# Side-chain edits in a nanobody designed against a glutaredoxin domain

The starting design was a 120-residue nanobody (VHH), modelled with all three complementarity-determining regions (CDRs) against a glutaredoxin domain-containing protein from Pentapetalae.

Target sequence: MDRVKNMVFERPVVVFSKSSCILSHTVKSLFNDFGVNPTIYELDEIARGREIEQALSVLGCSTLPTVFIGGELVGGANEIMSLQLKSDLKPMLIRAGALWLDLFSIQNVQCGMAQ

Starting design: EVQLLESGGGEVQPGGSLRLSCAASGFTFSNSIMSWYRQAPGKQREWVSVIYPSGYTGYAESVKGRFTISRDNAKNTLYLQMSSLRAEDTAVYYCAKKVLLEGLRLGEYWGQGTLVTVKP

Predicted complex (target, then binder):
């Protein structure tokens, strides 16, 4: 419980996934199109991944990917796509401080934009 | 119980600087997402800046390059260093703490605010 809370509060965009999850690629690609570099936990590849997955399941997050923005549970790929279609995703990312639109901060976004 | 007390507001001339402080108590400050908001007379409260436990920071476009958010975990204090102040920055400034509620719903606590007036 406390581990999950700390993980989701640590960075502006946090994604829980598994390396085999195809839907996670869609979510990662969408964030990359915004120039946002999410913090991704591949639960099949990290220490205590099963403990974290169980904690997420107790909290009602049994499907992956599970996305948090600014500490707020957003949901999975469907919820992210719905926010994008409603033009609500970008404002959410900005309020979380996840978008770097100024010229001095584009280094983290630069990898996506320079390509 | 969560307490947030802002201070450091006052009157300043355009181009001037102020440093706002927010004394925090009743929670584990170092593990919290902390933010500054402001509300000008007759306007909606708007987000200004955020700082994460990792030290990651974000800024509204209108203040980027002029304001710096920081935290001192030893003193349980959040800061907003404001420089190159403009008349448009006149507002009551609020310190805010994110809280994760039951069911992973996100809430906020905020303080009473401190008034910043930039004279025309």
């Amino acid at each position: 419980m406390d581990r999950v809370k700390n993980m989701v509060f640590e960075r502006p965009v946090v994604v829980f996934s598994k390396s085999s999850c195809i839907l996670s690629h869609t979510v990662k690609s969408l964030f990359n199109d915004f120039g946002v570099n999410p913090t991704i936990y591949e639960l099949d590849e990290i220490a205590r991944g099963r403990e974290i997955e169980q904690a997420l399941s107790v909290l009602g997050c049994s499907t992956l990917p599970t996305v948090f923005i600014g500490g707020e549970l957003v949901g999975g790929a469907n919820e992210i796509m719905s926010l994008q279609l409603k033009s609500d995703l970008k404002p959410m990312l900005i309020r979380a401080g996840a978008l770097w639109l100024d010229l001095f901060s584009i280094q983290n976004v630069q990898c996506g934009m320079a390509q | 119980e969560v307490q947030l007390l802002e201070s450091g507001g006052g009157e300043v001339q355009p181009g001037g600087s102020l440093r706002l402080s927010c004394a925090a108590s009743g929670f584990t400050f170092s593990n919290s997402i902390m933010s500054w908001y402001r509300q000008a007379p007759g306007k909606q409260r708007e987000w200004v800046s955020v700082i994460y436990p990792s030290g990651y920071t974000g800024y509204a476009e209108s203040v980027k390059g002029r304001f710096t958010i920081s935290r001192d975990n030893a003193k349980n204090t959040l800061y907003l260093q404001m420089s190159s102040l403009r008349a448009e920055d006149t507002a009551v400034y609020y310190c805010a703490k994110k809280v994760l509620l039951e069911g992973l719903r996100l809430g906020e606590y905020w303080g009473q605010g401190t008034l910043v007036t930039v004279k025309p």

Residues are numbered sequentially along each chain, with no antibody scheme applied. All structures and binding outcomes were predicted by computation rather than measured.

Binder I33, P53, L100 and L106 gathered around F9 on a target helix. In CDR2, Y52 and Y56 lay against target P12, while Y52, S54 and Y56 hydrogen-bonded to the target backbone at A96, E10 and G97, respectively. On the flanks, framework W47 rested on target I94, R95 and G97, and CDR3 residue L104 met a hydrophobic patch of target L59, F68 and L73.

Each round edited the best design so far, the incumbent, and was compared with it.

## Round 1: S54E/Y56A

Adding S54E/Y56A was predicted to make binding much weaker. Binder S54 and Y56 had hydrogen-bonded to the backbone of target E10 and G97, and the variant could not be placed reliably. Glutamate may have repelled target E10, while alanine removed the ring covering target P12, but the effects were not separated.

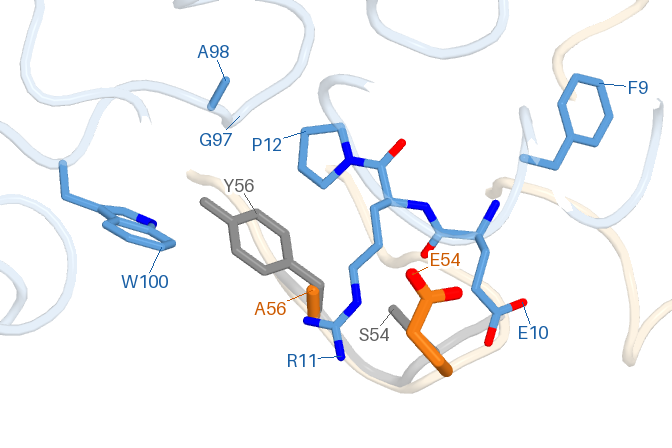
S54E/Y56A laid onto the incumbent's pose, with old side chains gray, new ones orange, and target residues, including E10, P12 and G97, blue. In every panel, a dashed line is a polar contact in that particular model; the text follows the consensus of the predictions, so the two can differ.

## Round 2: Y52F/Y56S

Introduced into this binder, Y52F/Y56S was a large setback for predicted binding. No dependable pose emerged. Phenylalanine lacks the hydroxyl that presumably linked binder Y52 to target A96, and serine offers little surface to replace binder Y56 against target P12. Either loss could have mattered.

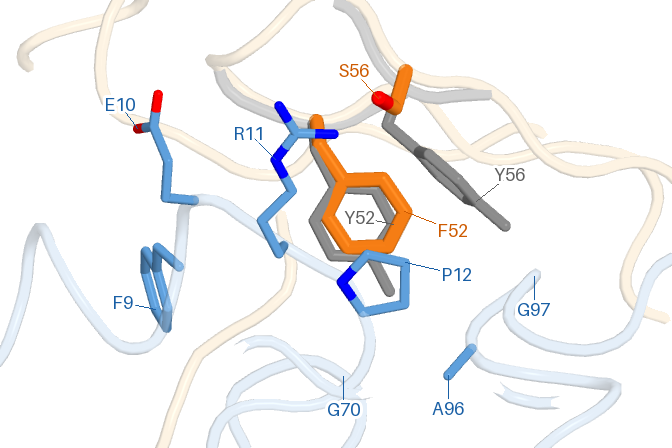
Y52F/Y56S overlaid on the incumbent's pose near target P12, A96 and G97.

## Round 3: G58A

The G58A substitution sharply reduced predicted affinity. Binder G58, in CDR2, had only grazed target G97, yet adding a methyl group left the pose uncertain. The site may need the small size or backbone freedom of glycine.

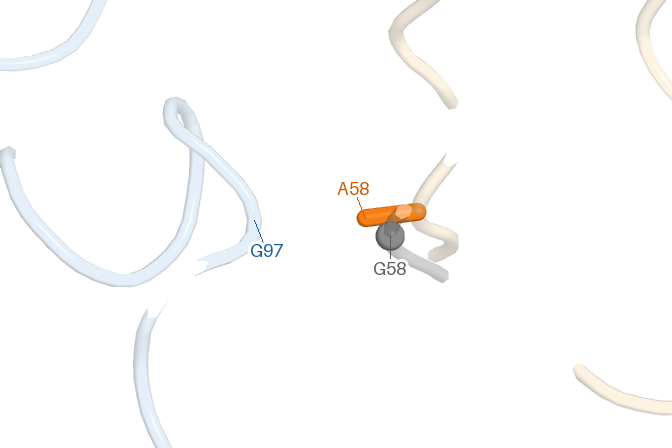
G58A beside target G97.

## Round 4: N31I/G58A

With N31I/G58A, computed binding came out weaker than for the incumbent. Binder N31, in CDR1, had lightly touched target N6 and F9, and the variant had no reliable placement. The loss was smaller than with G58A alone, suggesting that isoleucine partly compensated.

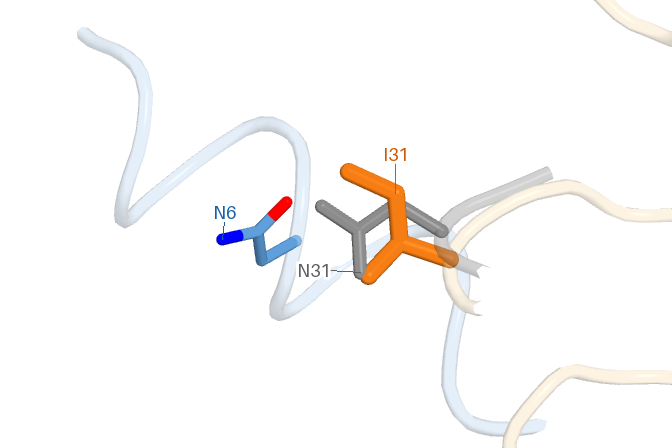
N31I beside target N6.

## Round 5: P53H/Y56N

P53H/Y56N appeared to impair modelled binding severely. Binder P53 had lain against target F9 and E10, and binder Y56 against target P12 and G97. The new contacts could not be established. Replacing proline may have reshaped CDR2, and asparagine probably could not match the reach of tyrosine.

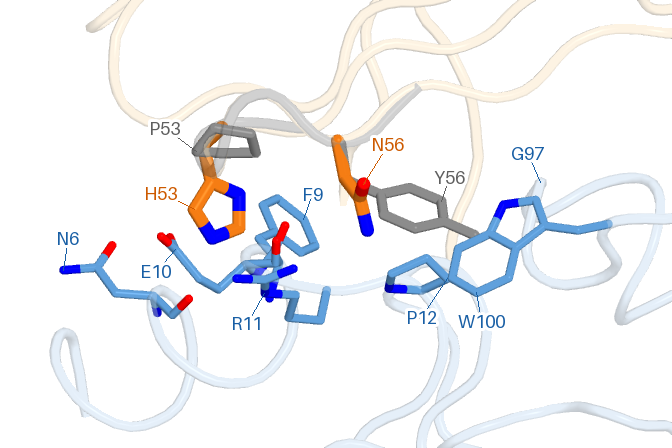
P53H/Y56N superimposed on the incumbent's pose near target F9, E10, P12 and G97.

## Round 6: N31F/Y59Q

For N31F/Y59Q, predicted affinity went up. Binder F31 only brushed target N6 and F9, as asparagine had, and binder position 59 made no lasting contact before or after. The contacts therefore did not explain the gain, and neither edit could be credited alone. Both were carried forward.

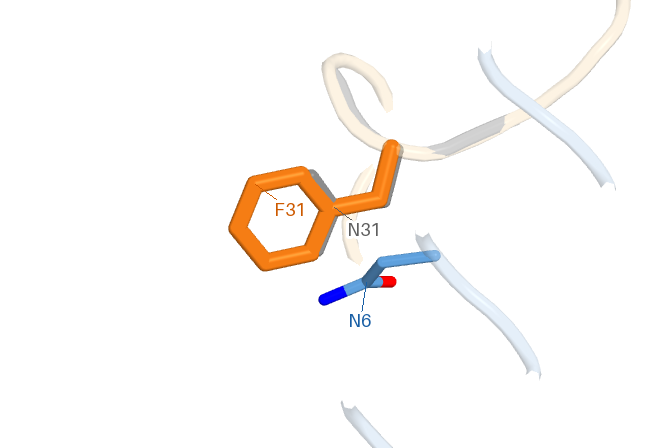
N31F beside target N6.

## Round 7: L100Y

Adding L100Y was predicted to tighten binding. In CDR3, Y100 kept the leucine's contacts with target K5 and F9, reached target V8 and G71, and hydrogen-bonded to the latter's backbone. The aromatic ring plausibly filled this site better. Elsewhere, binder L104 gained contact with target K5, and binder S54 exchanged packing against target E10 for a hydrogen bond from its own backbone. This variant became the incumbent.

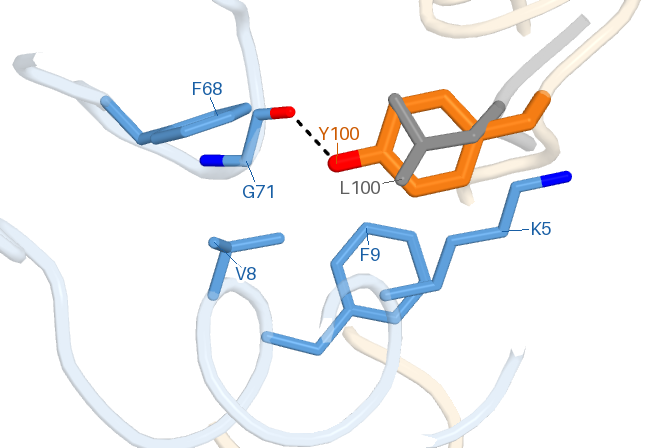
L100Y among target K5, V8, F9 and G71.

## Round 8: Y52F/L106I

Introduced together, Y52F/L106I dealt predicted binding a large setback. The variant had no trustworthy pose. Binder position 52 again lost its hydroxyl near target A96, while β-branched isoleucine may have fitted poorly where binder L106 had met target F9, G71 and E72. Their shares of the loss were unknown.

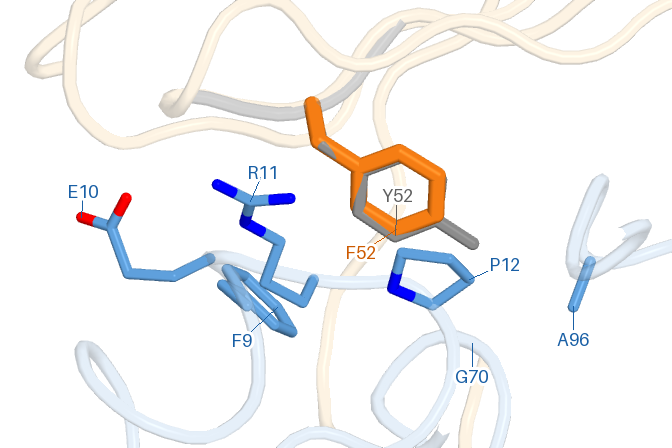
Y52F laid onto the incumbent's pose near target R11, P12 and A96.

## Round 9: I33M/L106Y

The I33M/L106Y substitutions greatly reduced computed affinity. Both original side chains had pressed against target F9, from CDR1 and CDR3 respectively, and the variant's placement was unresolved. A longer methionine or a bulkier tyrosine may have crowded that ring.

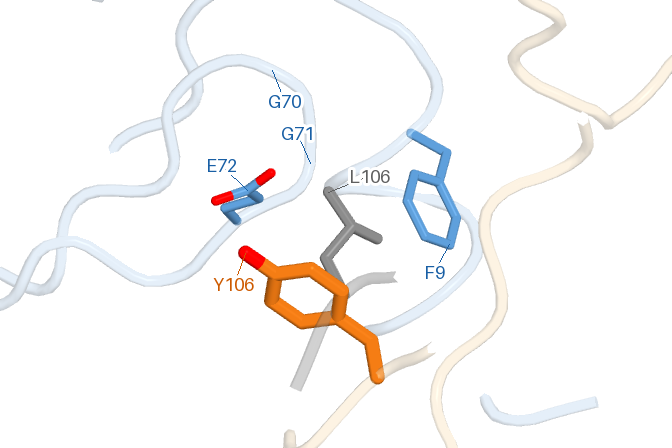
L106Y near target F9, G71 and E72.

## Round 10: Y56K/G103A

With Y56K/G103A, predicted binding came out far weaker than for the incumbent. No convincing pose was found. Lysine put a flexible, charged chain where a ring had covered target P12 and G97, possibly too near target R11. Binder G103 had only skimmed target K5, but alanine could also have restricted the CDR3 backbone.

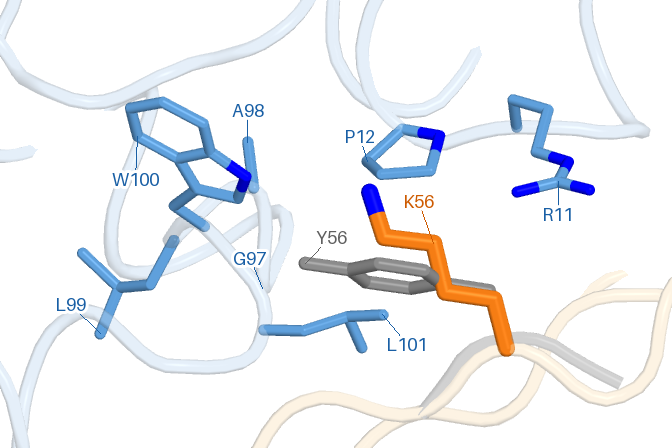
Y56K overlaid on the incumbent's pose near target R11, P12 and G97.

## Round 11: G58A

G58A, now applied to the updated incumbent, appeared to impair modelled binding. This time the pose held, and binder A58 pressed against target G97, which glycine had scarcely reached. However, binder W47 lost its contact with that residue, and binder K98 lost contact with target F9. The methyl group seemed to gain its contact at the expense of the wider fit.

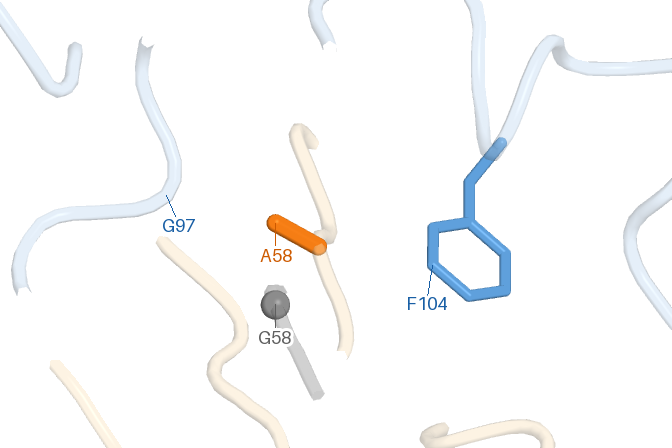
G58A with target G97 and target F104.

## Round 12: L104Y

For L104Y, predicted affinity went down steeply. Binder Y104 retained contact with target K5, L59 and F68 and hydrogen-bonded to the backbone of target M1, but no longer met target L73. Binder P53 and K98 lost packing against target E10 and F9, respectively, although binder S54 regained it against E10. A large ring with a polar tip probably suited the hydrophobic patch poorly.

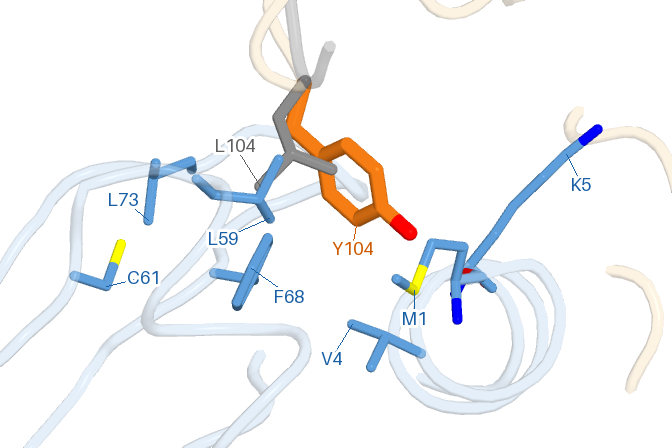
L104Y among target M1, K5, L59, F68 and L73.

## Round 13: F31R

Adding F31R was expected to leave binding about the same. Arginine, like phenylalanine, made only glancing contact with target N6 and F9, while binder Y56 gained packing against target R11. This peripheral position apparently tolerated quite different chemistry. The incumbent kept F31.

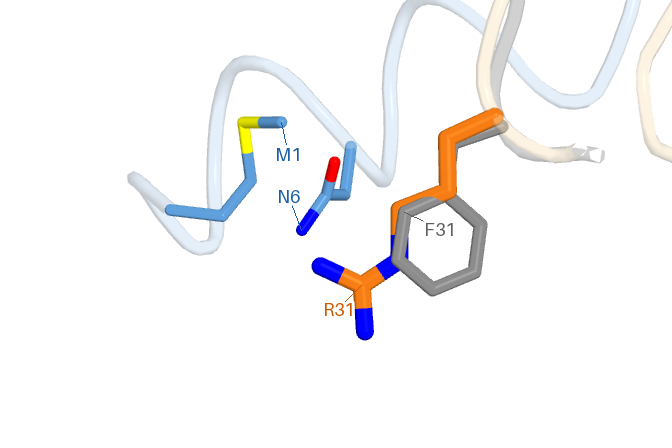
F31R near target M1 and N6.

## Round 14: L104F

Introduced into the incumbent, L104F was a setback for predicted binding. Binder F104 kept all the leucine's partners and added target V4, so the contacts alone did not explain the loss. Together with L104Y, the result suggested that this patch preferred leucine's shape to a flat ring, with a further penalty for the hydroxyl.

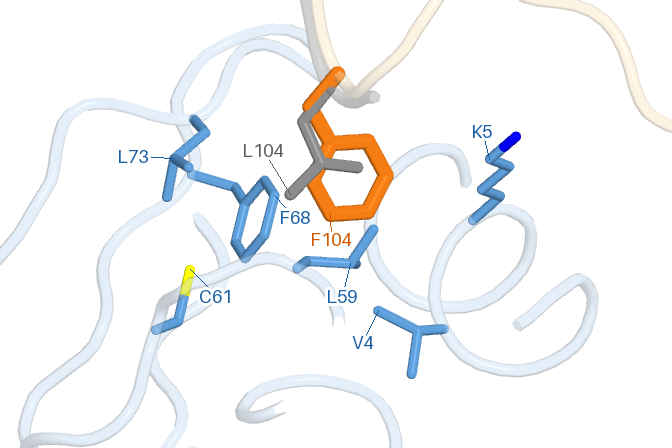
L104F among target V4, K5, L59, F68 and L73.

## Round 15: F29D/Y100F

The F29D/Y100F substitutions enhanced predicted affinity. Binder F100 stayed against target K5, V8 and F9 but gave up the contact and hydrogen bond with target G71, suggesting that the ring had been the useful part of tyrosine. Binder F31 now packed against target K5, N6 and F9, while binder Y52 and P53 lost contact with target E10, and Y52 also with target G70.

Binder position 29 had no persistent target contact in either form, though aspartate may have shifted CDR1. Neither edit was tested alone, and both were carried forward.

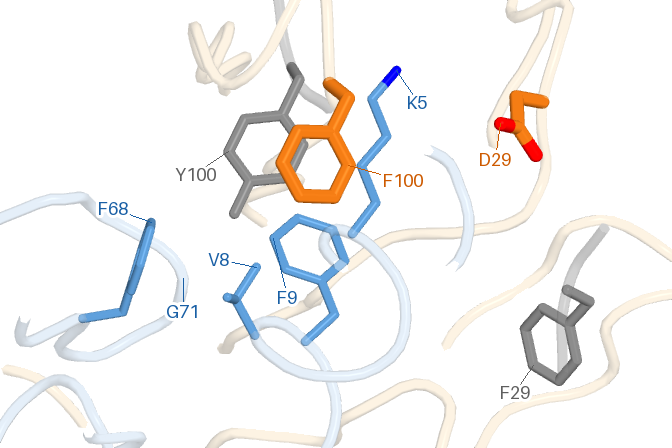
F29D/Y100F shown with target K5, V8, F9 and G71.

## Round 16: Y52W/F100L

With Y52W/F100L, computed binding came out far weaker than for the incumbent. The pose became uncertain. Tryptophan probably could not reproduce the fit of binder Y52 against target R11, P12 and A96, and leucine removed the ring beside target K5, V8 and F9. Earlier designs had held a pose with L100, which cast suspicion on Y52W without isolating it.

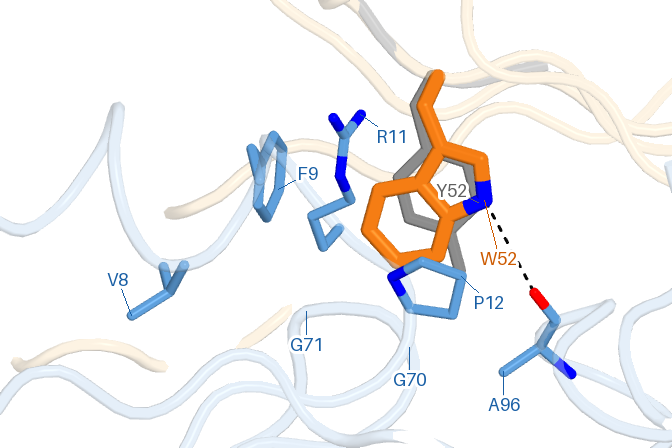
Y52W near target R11, P12, G70 and A96.

## The resulting design

The best design was that of round 15. It carried F29D/N31F/Y59Q/L100F, had a confidently modelled interface and was predicted to bind far better than the start.

Final sequence: EVQLLESGGGEVQPGGSLRLSCAASGFTDSFSIMSWYRQAPGKQREWVSVIYPSGYTGQAESVKGRFTISRDNAKNTLYLQMSSLRAEDTAVYYCAKKVFLEGLRLGEYWGQGTLVTVKP

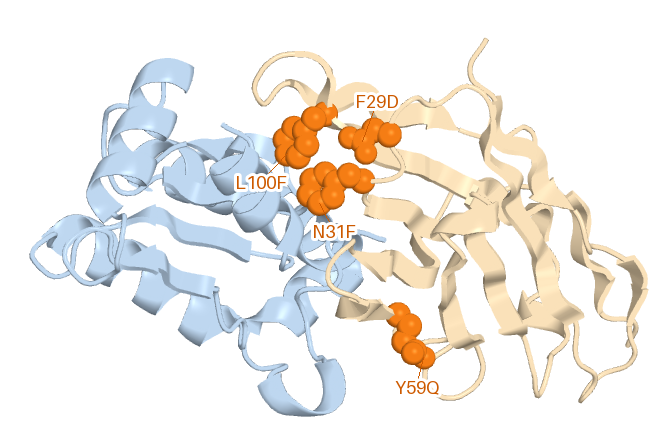
The whole final complex, with the target pale blue, the binder pale orange and side chains that differ from the start as orange spheres.

## What the target wants from a binder

The predictions favored hydrophobic coverage of the target helix bearing K5, V8 and F9. An aromatic residue at binder position 100 served this surface, alongside I33, P53 and L106. Binder F31 joined them in the final model, although arginine had done about as well there earlier. Against target L59 and F68, binder position 104 favored leucine over either aromatic tried.

The favored designs also retained binder W47, Y52, S54 and Y56, which in the final model hydrogen-bonded to the target backbone at R95, A96, E10 and G97, respectively. W47 was never varied, and the evidence for binder positions 33, 52, 53, 54, 56 and 106 came only from paired edits.

The predictions argued against replacing Y52 or Y56, enlarging I33 and L106 together, adding a methyl at G58 or placing a ring at binder position 104. At those last two sites, new contacts accompanied weaker predicted binding, so preserving the overall fit appeared to matter more than adding interactions.